# Side-chain swaps in a minibinder against a Spo0E family phosphatase

The target is an aspartyl-phosphate phosphatase Spo0E family protein from Bacillaceae.

Target sequence: MVLGTVSALQETIDEFRQSMYELAKKKGISDPRVIKISQQLDGKIIMLQKIIYHSQSLSTAKTLYYDEQD

Starting binder: GINFFFVPHKGKPVVIITITEGDNVTIFAKTFDSETDARKTRIKLSIFAFKIEKGLASYEELGKMIKNFTPISKEELKKLI

This is the structural model for those sequences.
Amino acid sequence: MVLGTVSALQETIDEFRQSMYELAKKKGISDPRVIKISQQLDGKIIMLQKIIYHSQSLSTAKTLYYDEQD
Amino acid sequence: GINFFFVPHKGKPVVIITITEGDNVTIFAKTFDSETDARKTRIKLSIFAFKIEKGLASYEELGKMIKNFTPISKEELKKLI
């Protein structure tokens, strides 16, 4: 598990959120593409939660965000 | 930050909200009978949370939107994912 992996995943999540917001604004929340993006977001956010949770289960892995707080 | 996601649990969709404010993490969940309703709710909440991050909406309004959600612990969240 590396810091770059978590950071890249968070950036991807932010991009998908922006895209979902923009498309929903134009087409509505029932648009099939909005729904598809939301499903992709679910998978990515679940992955992020699992990474964070596993990191907190290891004595040193809590420090995944530790270097960013220096 | 505010995250929303959808997980199946015992054959029903569950919408989960995690709210992180510094060291404080608050988690809410709601089980839906309909995947369509859960999906619409999840999308609406994500759009609203995005507005909060942009300064266009408030946490108070979010609280009203999720008043029917149930607070859950980190341990309960672990069991769902």

All structures here, and the effect of every swap, are computed predictions rather than measurements.

## F50T

Phe50, on the binder's first helix, lies against the target's Arg17, Gln18 and Tyr21. With threonine in its place, predicted affinity rises, and this mutant becomes the parent, the design that the next swaps build on.

Thr50 keeps only the Tyr21 contact. Binder Lys54 now reaches that tyrosine too and binder Ile81 meets target Tyr53, while binder Arg42 loses its packing against target Asp42. The smaller side chain may let the helix settle more comfortably.

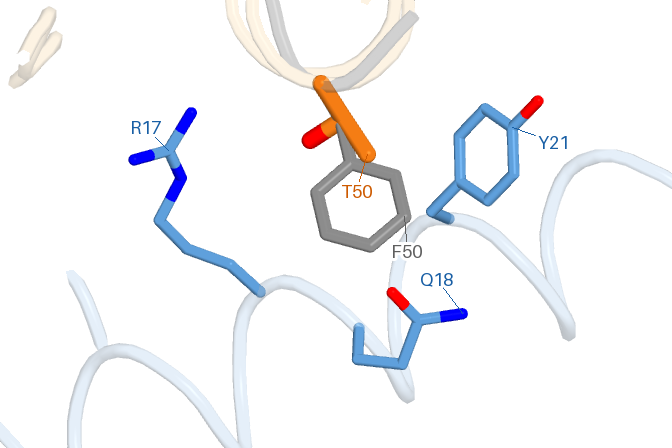
F50T, with the old side chain in gray, the new one in orange, and target Arg17, Gln18 and Tyr21 in blue. Throughout, dashed lines are the polar contacts of just the one model drawn; the description keeps to bonds found in a majority of the models.

## K51D

Next along the binder helix, Lys51 rests on target Tyr21. After this charge reversal, modelled binding remains comparable, so the parent stays.

Asp51 still touches the tyrosine, adds a hydrogen bond to it and forms a salt bridge with target Lys25. Such polar pairs compete with water, which could be why they bring no net gain.

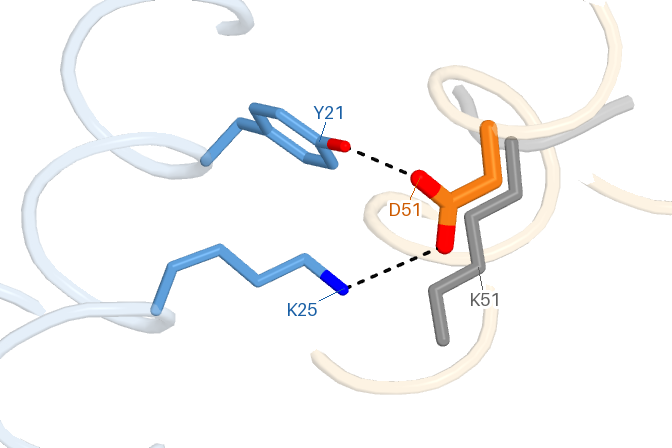
K51D beside target Tyr21 and Lys25.

## L77M

Leu77 sits in the binder's third helix, against target Tyr53. The predicted effect of methionine here is neutral, and the swap is not kept. Met77 touches the same ring, so either hydrophobic side chain seems to serve.

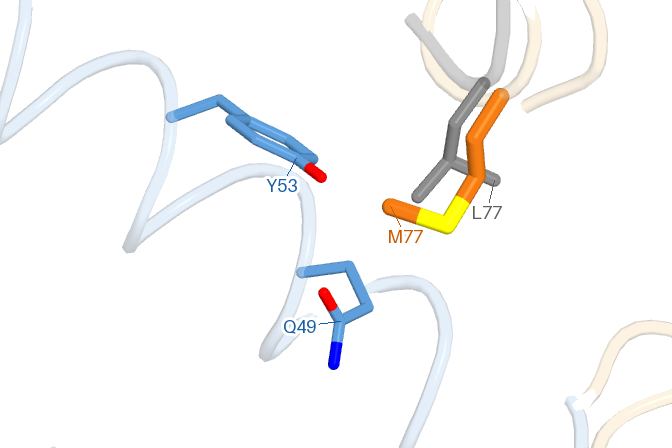
L77M with target Gln49 and Tyr53.

## I81Q

The binder's last residue, Ile81, lies in a loop touching target Gln49, Lys50 and Tyr53, and its backbone hydrogen-bonds to that lysine. When it becomes glutamine, computed affinity holds steady, and the parent is unchanged.

Gln81 only grazes target Ile46 and Gln49. Since the old contacts go at no apparent cost, the tail probably contributes little.

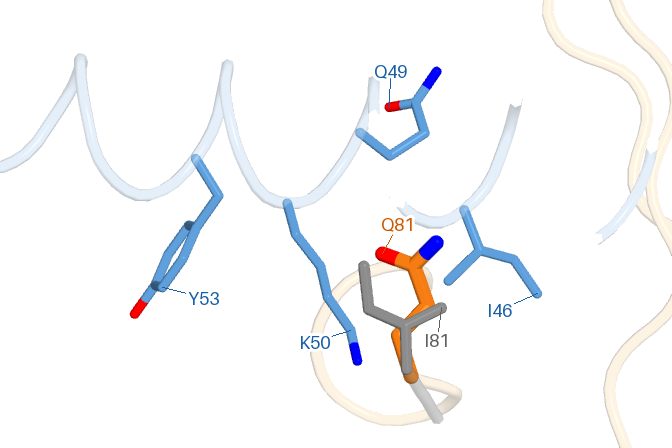
I81Q near target Ile46, Gln49, Lys50 and Tyr53.

## I43M

Ile43, in the binder's first helix, nestles among target Met20, Ile29, Val34, Ile35 and Ser38. Predicted binding deteriorates sharply after the swap to methionine, and the parent keeps isoleucine.

The mutant cannot be placed reliably on the target, so there are no new contacts to interpret. A likely explanation is that this largely hydrophobic pocket suits a compact, β-branched side chain, and that methionine, though also nonpolar, is too long and flexible.

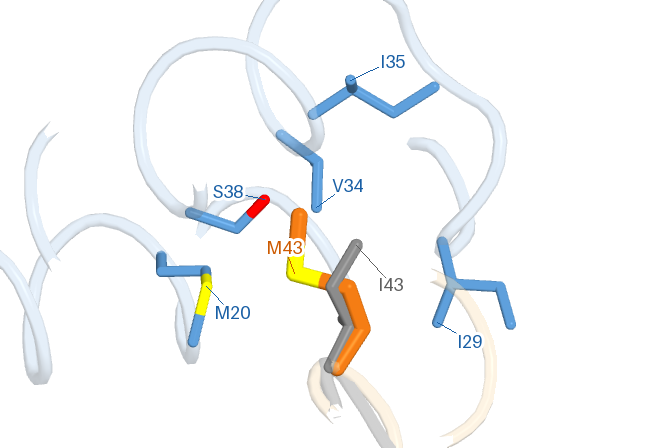
I43M laid onto the parent's pose, amid target Met20, Ile29, Val34, Ile35 and Ser38.

## F4V

Phe4, on the binder's first strand, makes only glancing contact with target Asp42 and Ile45. Valine here is predicted to favor binding, and F4V joins F50T in the parent.

Val4 is just as peripheral. Elsewhere, binder Arg42 regains its packing against target Asp42, and binder Arg39 loses a hydrogen bond to the backbone of target Ser38. These shifts don't clearly explain the gain, though valine's preference for β-strands may help.

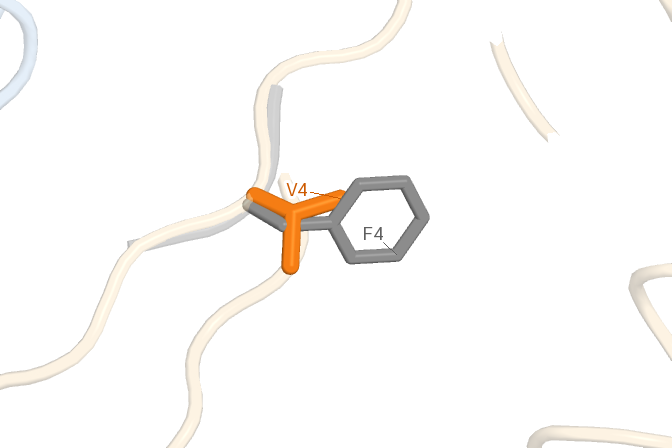
F4V on the binder, with no target residue near enough to draw.

## I47Y/I81D

Two binder residues change together. Ile47 in the first helix touches target Tyr21 and Ala24, while the terminal Ile81 touches target Gln49 and Lys50 and makes its backbone hydrogen bond to the latter. With both swaps, expected affinity falls, and neither is carried forward.

Tyr47 keeps the old contacts and extends to target Lys25, whereas Asp81 merely brushes target Tyr53. Binder Thr50 also loses a hydrogen bond to target Arg17. The bulky ring, the new charge or both could be responsible.

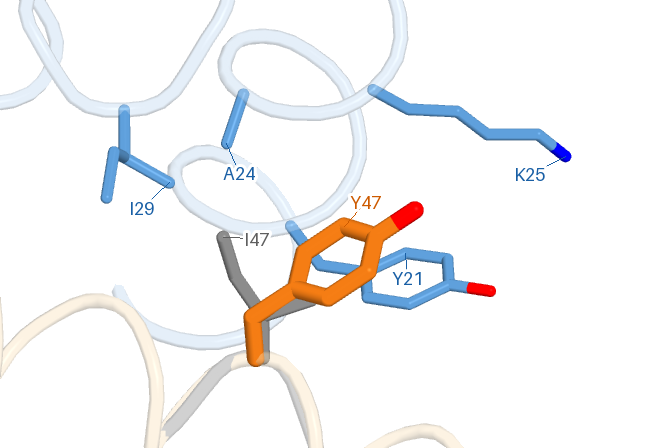
I47Y with target Tyr21, Ala24, Lys25 and Ile29.

## I47L

Here binder Ile47, lying against target Tyr21 and Ala24, changes on its own to leucine. Modelled binding remains comparable, so the parent stays as it is.

Leu47 holds both contacts and adds target Met20, but binder Ile43 loses touch with that same methionine. The gain and the loss may simply cancel.

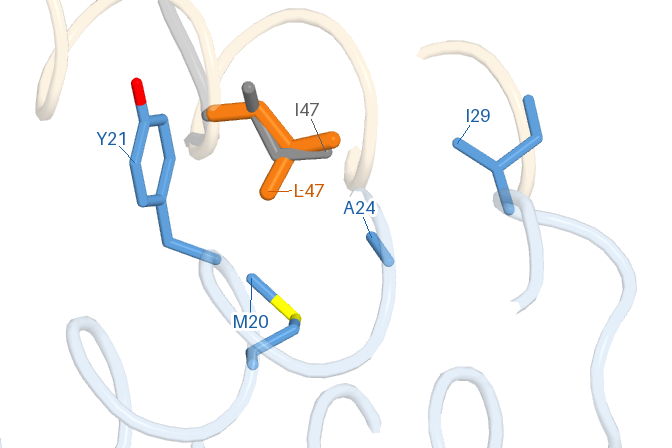
I47L among target Met20, Tyr21, Ala24 and Ile29.

## F6H

Phe6, on the binder's first strand, hydrogen-bonds through its backbone to target Asp42. Histidine has a neutral effect on predicted binding and is not adopted.

His6 makes the same bond, and the neighboring binder Phe5 gains contact with that aspartate. A main-chain bond needs no particular side chain, which probably accounts for the tolerance.

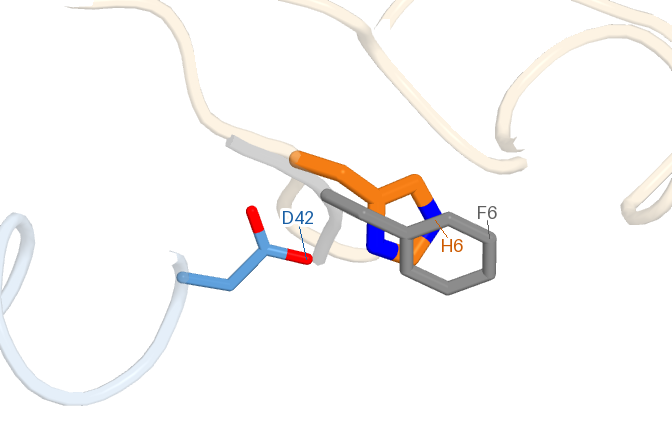
F6H next to target Asp42.

## F5W

On the same binder strand, Phe5 lies across Ile45, Ile46 and Gln49 of a target helix. Enlarging it to tryptophan lowers predicted affinity, so phenylalanine stays.

Trp5 touches the same residues, but hydrogen bonds disappear elsewhere: from binder Arg39 to target Ser38, and from the backbone of binder Ile81 to target Lys50. The larger ring may nudge the binder out of its preferred position.

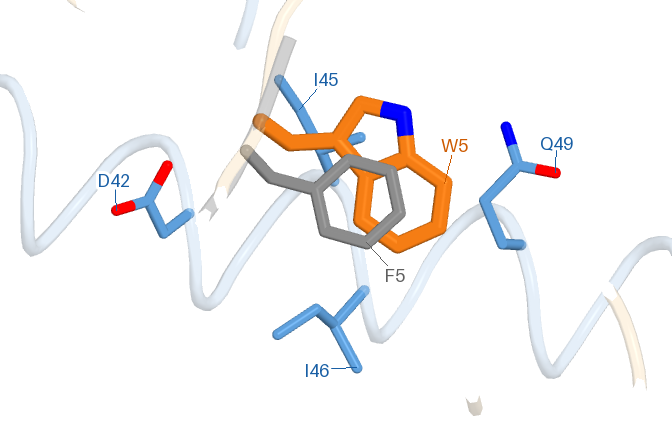
F5W with target Asp42, Ile45, Ile46 and Gln49.

## K44M

Lys44, in the binder's first helix, leans on Ile29 in a target loop. After the swap to methionine, computed binding is much the same, and the parent is retained.

Met44 leans on the same isoleucine. Presumably the hydrocarbon stretch of lysine already supplies what this contact needs.

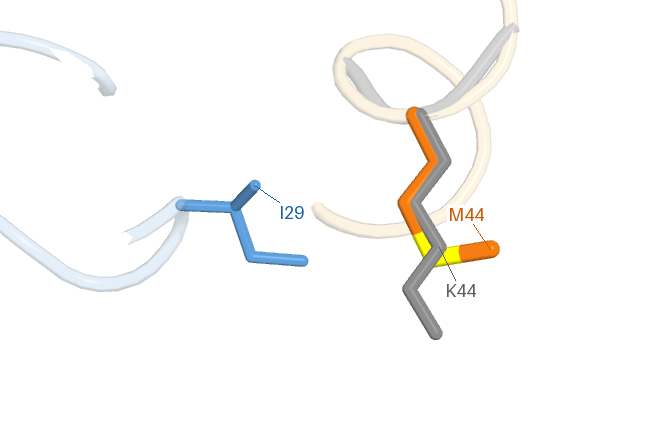
K44M beside target Ile29.

## F5S

This mutant removes the ring of binder Phe5, which covers target Ile45, Ile46 and Gln49, leaving a small serine. The predicted effect is neutral, and the swap is set aside.

Ser5 reaches only Ile45 of those residues. However, binder Thr18 now hydrogen-bonds to target Gln49, and binder Lys74 and Ile81 meet target Tyr53 and Ile46, respectively. These contacts may make up for the missing ring.

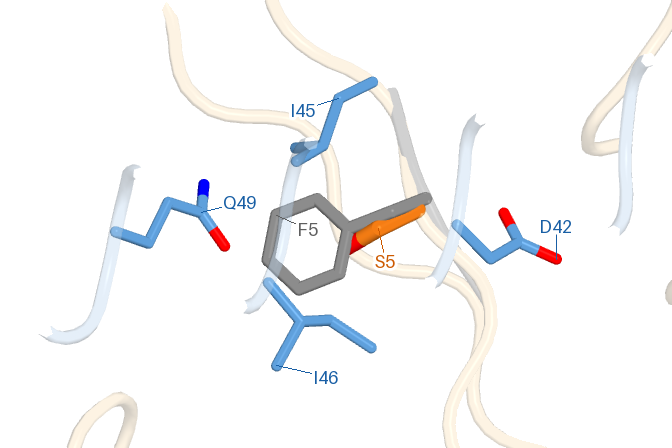
F5S facing target Asp42, Ile45, Ile46 and Gln49.

## F6V/I47L

This pair alters the binder's strand at Phe6, whose backbone bonds to target Asp42, and its helix at Ile47, which touches target Tyr21 and Ala24. Modelled affinity rises, and both swaps enter the parent.

Val6 keeps the backbone bond, and Leu47 adds target Met20. Binder Phe5 gains contact with target Asp42, and binder Arg39 recovers its bond to the backbone of target Ser38. In exchange, binder Arg42 loses its packing against target Asp42, and binder Thr50 its bond to target Arg17.

I47L alone is neutral on the same parent, which points to F6V or to the combination. Valine might steady the strand, but F6V is not tested by itself.

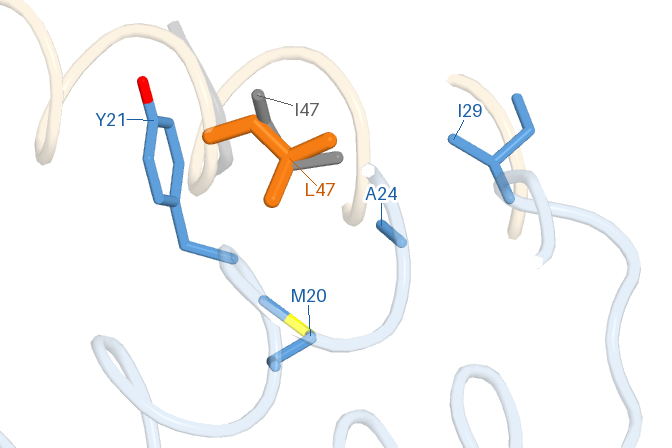
I47L from the F6V/I47L mutant, with target Met20, Tyr21, Ala24 and Ile29.

## E53A

Glu53, on the binder's first helix, forms a salt bridge with target Arg17 but also sits near the like charge of target Asp14. Predicted binding remains comparable with alanine, and the parent keeps glutamate.

Ala53 has no consistent contact with the target, and binder Lys54 loses a hydrogen bond to target Gln18. Removing attraction and repulsion together plausibly leaves the balance unchanged.

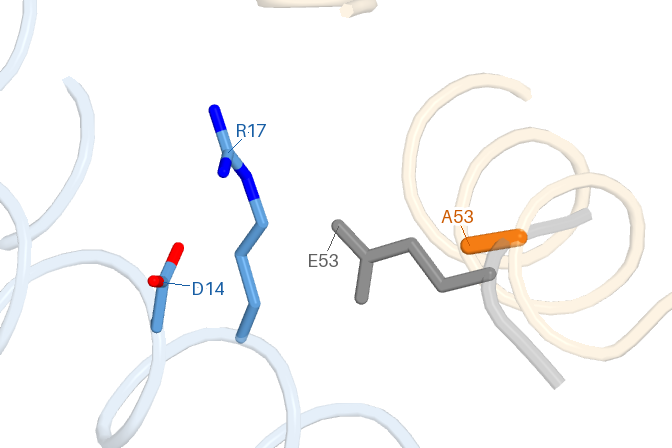
E53A near target Asp14 and Arg17.

## F5K

In the current parent, binder Phe5 touches target Asp42, Ile45, Ile46 and Gln49. Lysine here is computed to be neutral for binding and is not carried forward.

Lys5 lies along target Asp42 and Ile46 and hydrogen-bonds to target Gln49, to which binder Thr18 now bonds too. Binder Lys74 and Leu77 pick up target Tyr53, while binder Ile2 loses its backbone bond to target Arg17. As with serine, other contacts seem to compensate for the ring.

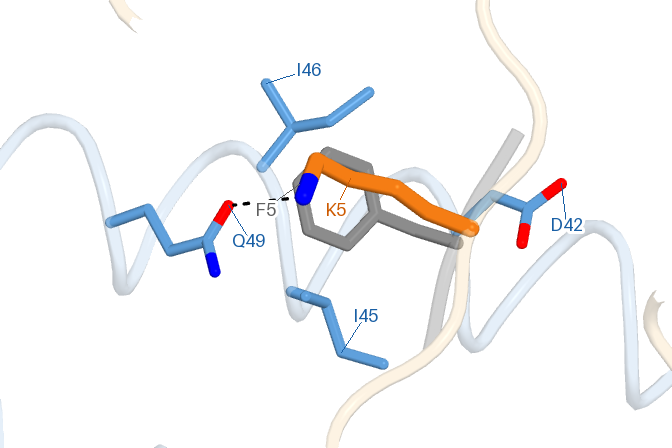
F5K alongside target Asp42, Ile45, Ile46 and Gln49.

## N3D

Asn3, early in the binder's first strand, touches target Ile45. With the similarly shaped but charged aspartate, expected affinity holds steady, and the parent stays.

Asp3 keeps that contact and forms a salt bridge with target Arg17, and binder Val6 gains packing against target Asp42. Binder Ile2, however, loses its backbone bond to the same arginine, so one polar interaction may just be replacing another.

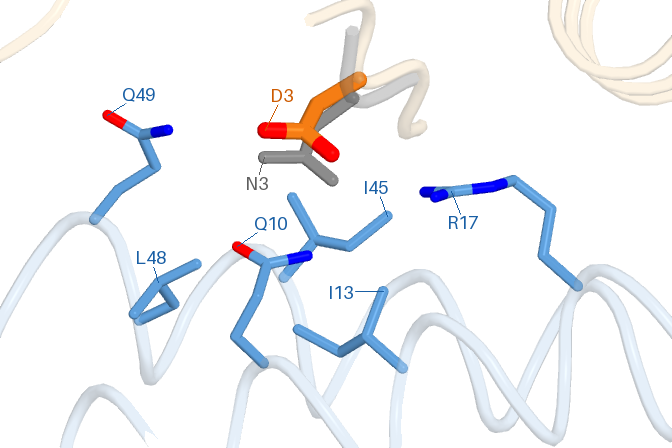
N3D with target Gln10, Ile13, Arg17, Ile45, Leu48 and Gln49.

## L47W

Leu47, in the binder's first helix, fits against target Met20, Tyr21 and Ala24. Predicted binding deteriorates after the swap to tryptophan, so leucine remains.

Trp47 touches target Tyr21 and Lys25 but no longer Met20 or Ala24. The ring is probably too large for the spot that leucine or isoleucine fills. I47Y/I81D agrees with that reading, although its second swap clouds the comparison.

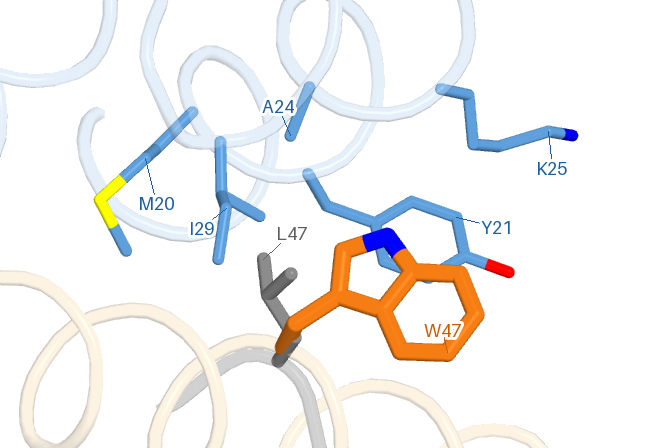
L47W with target Met20, Tyr21, Ala24, Lys25 and Ile29.

## F4V/F6V/I47L/F50T and what the target favors

The best design overall carries F4V/F6V/I47L/F50T. Its predicted binding is far better than that of the starting binder, and its interface is modelled with confidence.

Final binder: GINVFVVPHKGKPVVIITITEGDNVTIFAKTFDSETDARKTRIKLSLFATKIEKGLASYEELGKMIKNFTPISKEELKKLI

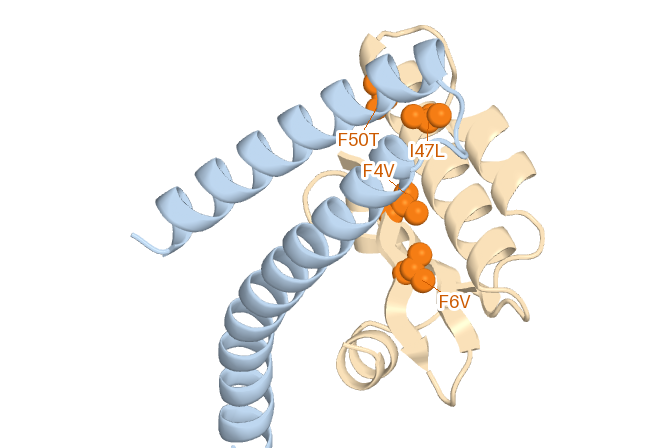
The whole final complex, with the target in pale blue, the binder in pale orange and side chains that differ from the start as orange spheres.

The predictions favor compact aliphatic side chains where the binder's first helix meets the target. Binder position 43 looks the most sensitive, with isoleucine fitting among target Met20, Ile29, Val34, Ile35 and Ser38. Position 47 suits leucine or isoleucine against target Tyr21 and Ala24, and position 50 does better with threonine than phenylalanine. Binder Arg39 and Arg42 form salt bridges with target Asp42, though no swap tests their importance.

On the binder's first strand, the favored arrangement has valine at position 4 and, together with Leu47, valine at position 6, whose backbone bonds to target Asp42. Between them, position 5 faces target Ile45 and Ile46 and accepts phenylalanine, serine or lysine.

The swaps to avoid, by these predictions, are methionine at binder position 43, tryptophan at 5 or 47, and the I47Y/I81D pair. Extra salt bridges from binder positions 3 and 51 bring no computed benefit, so this target appears to reward a close fit more than added bulk or charge.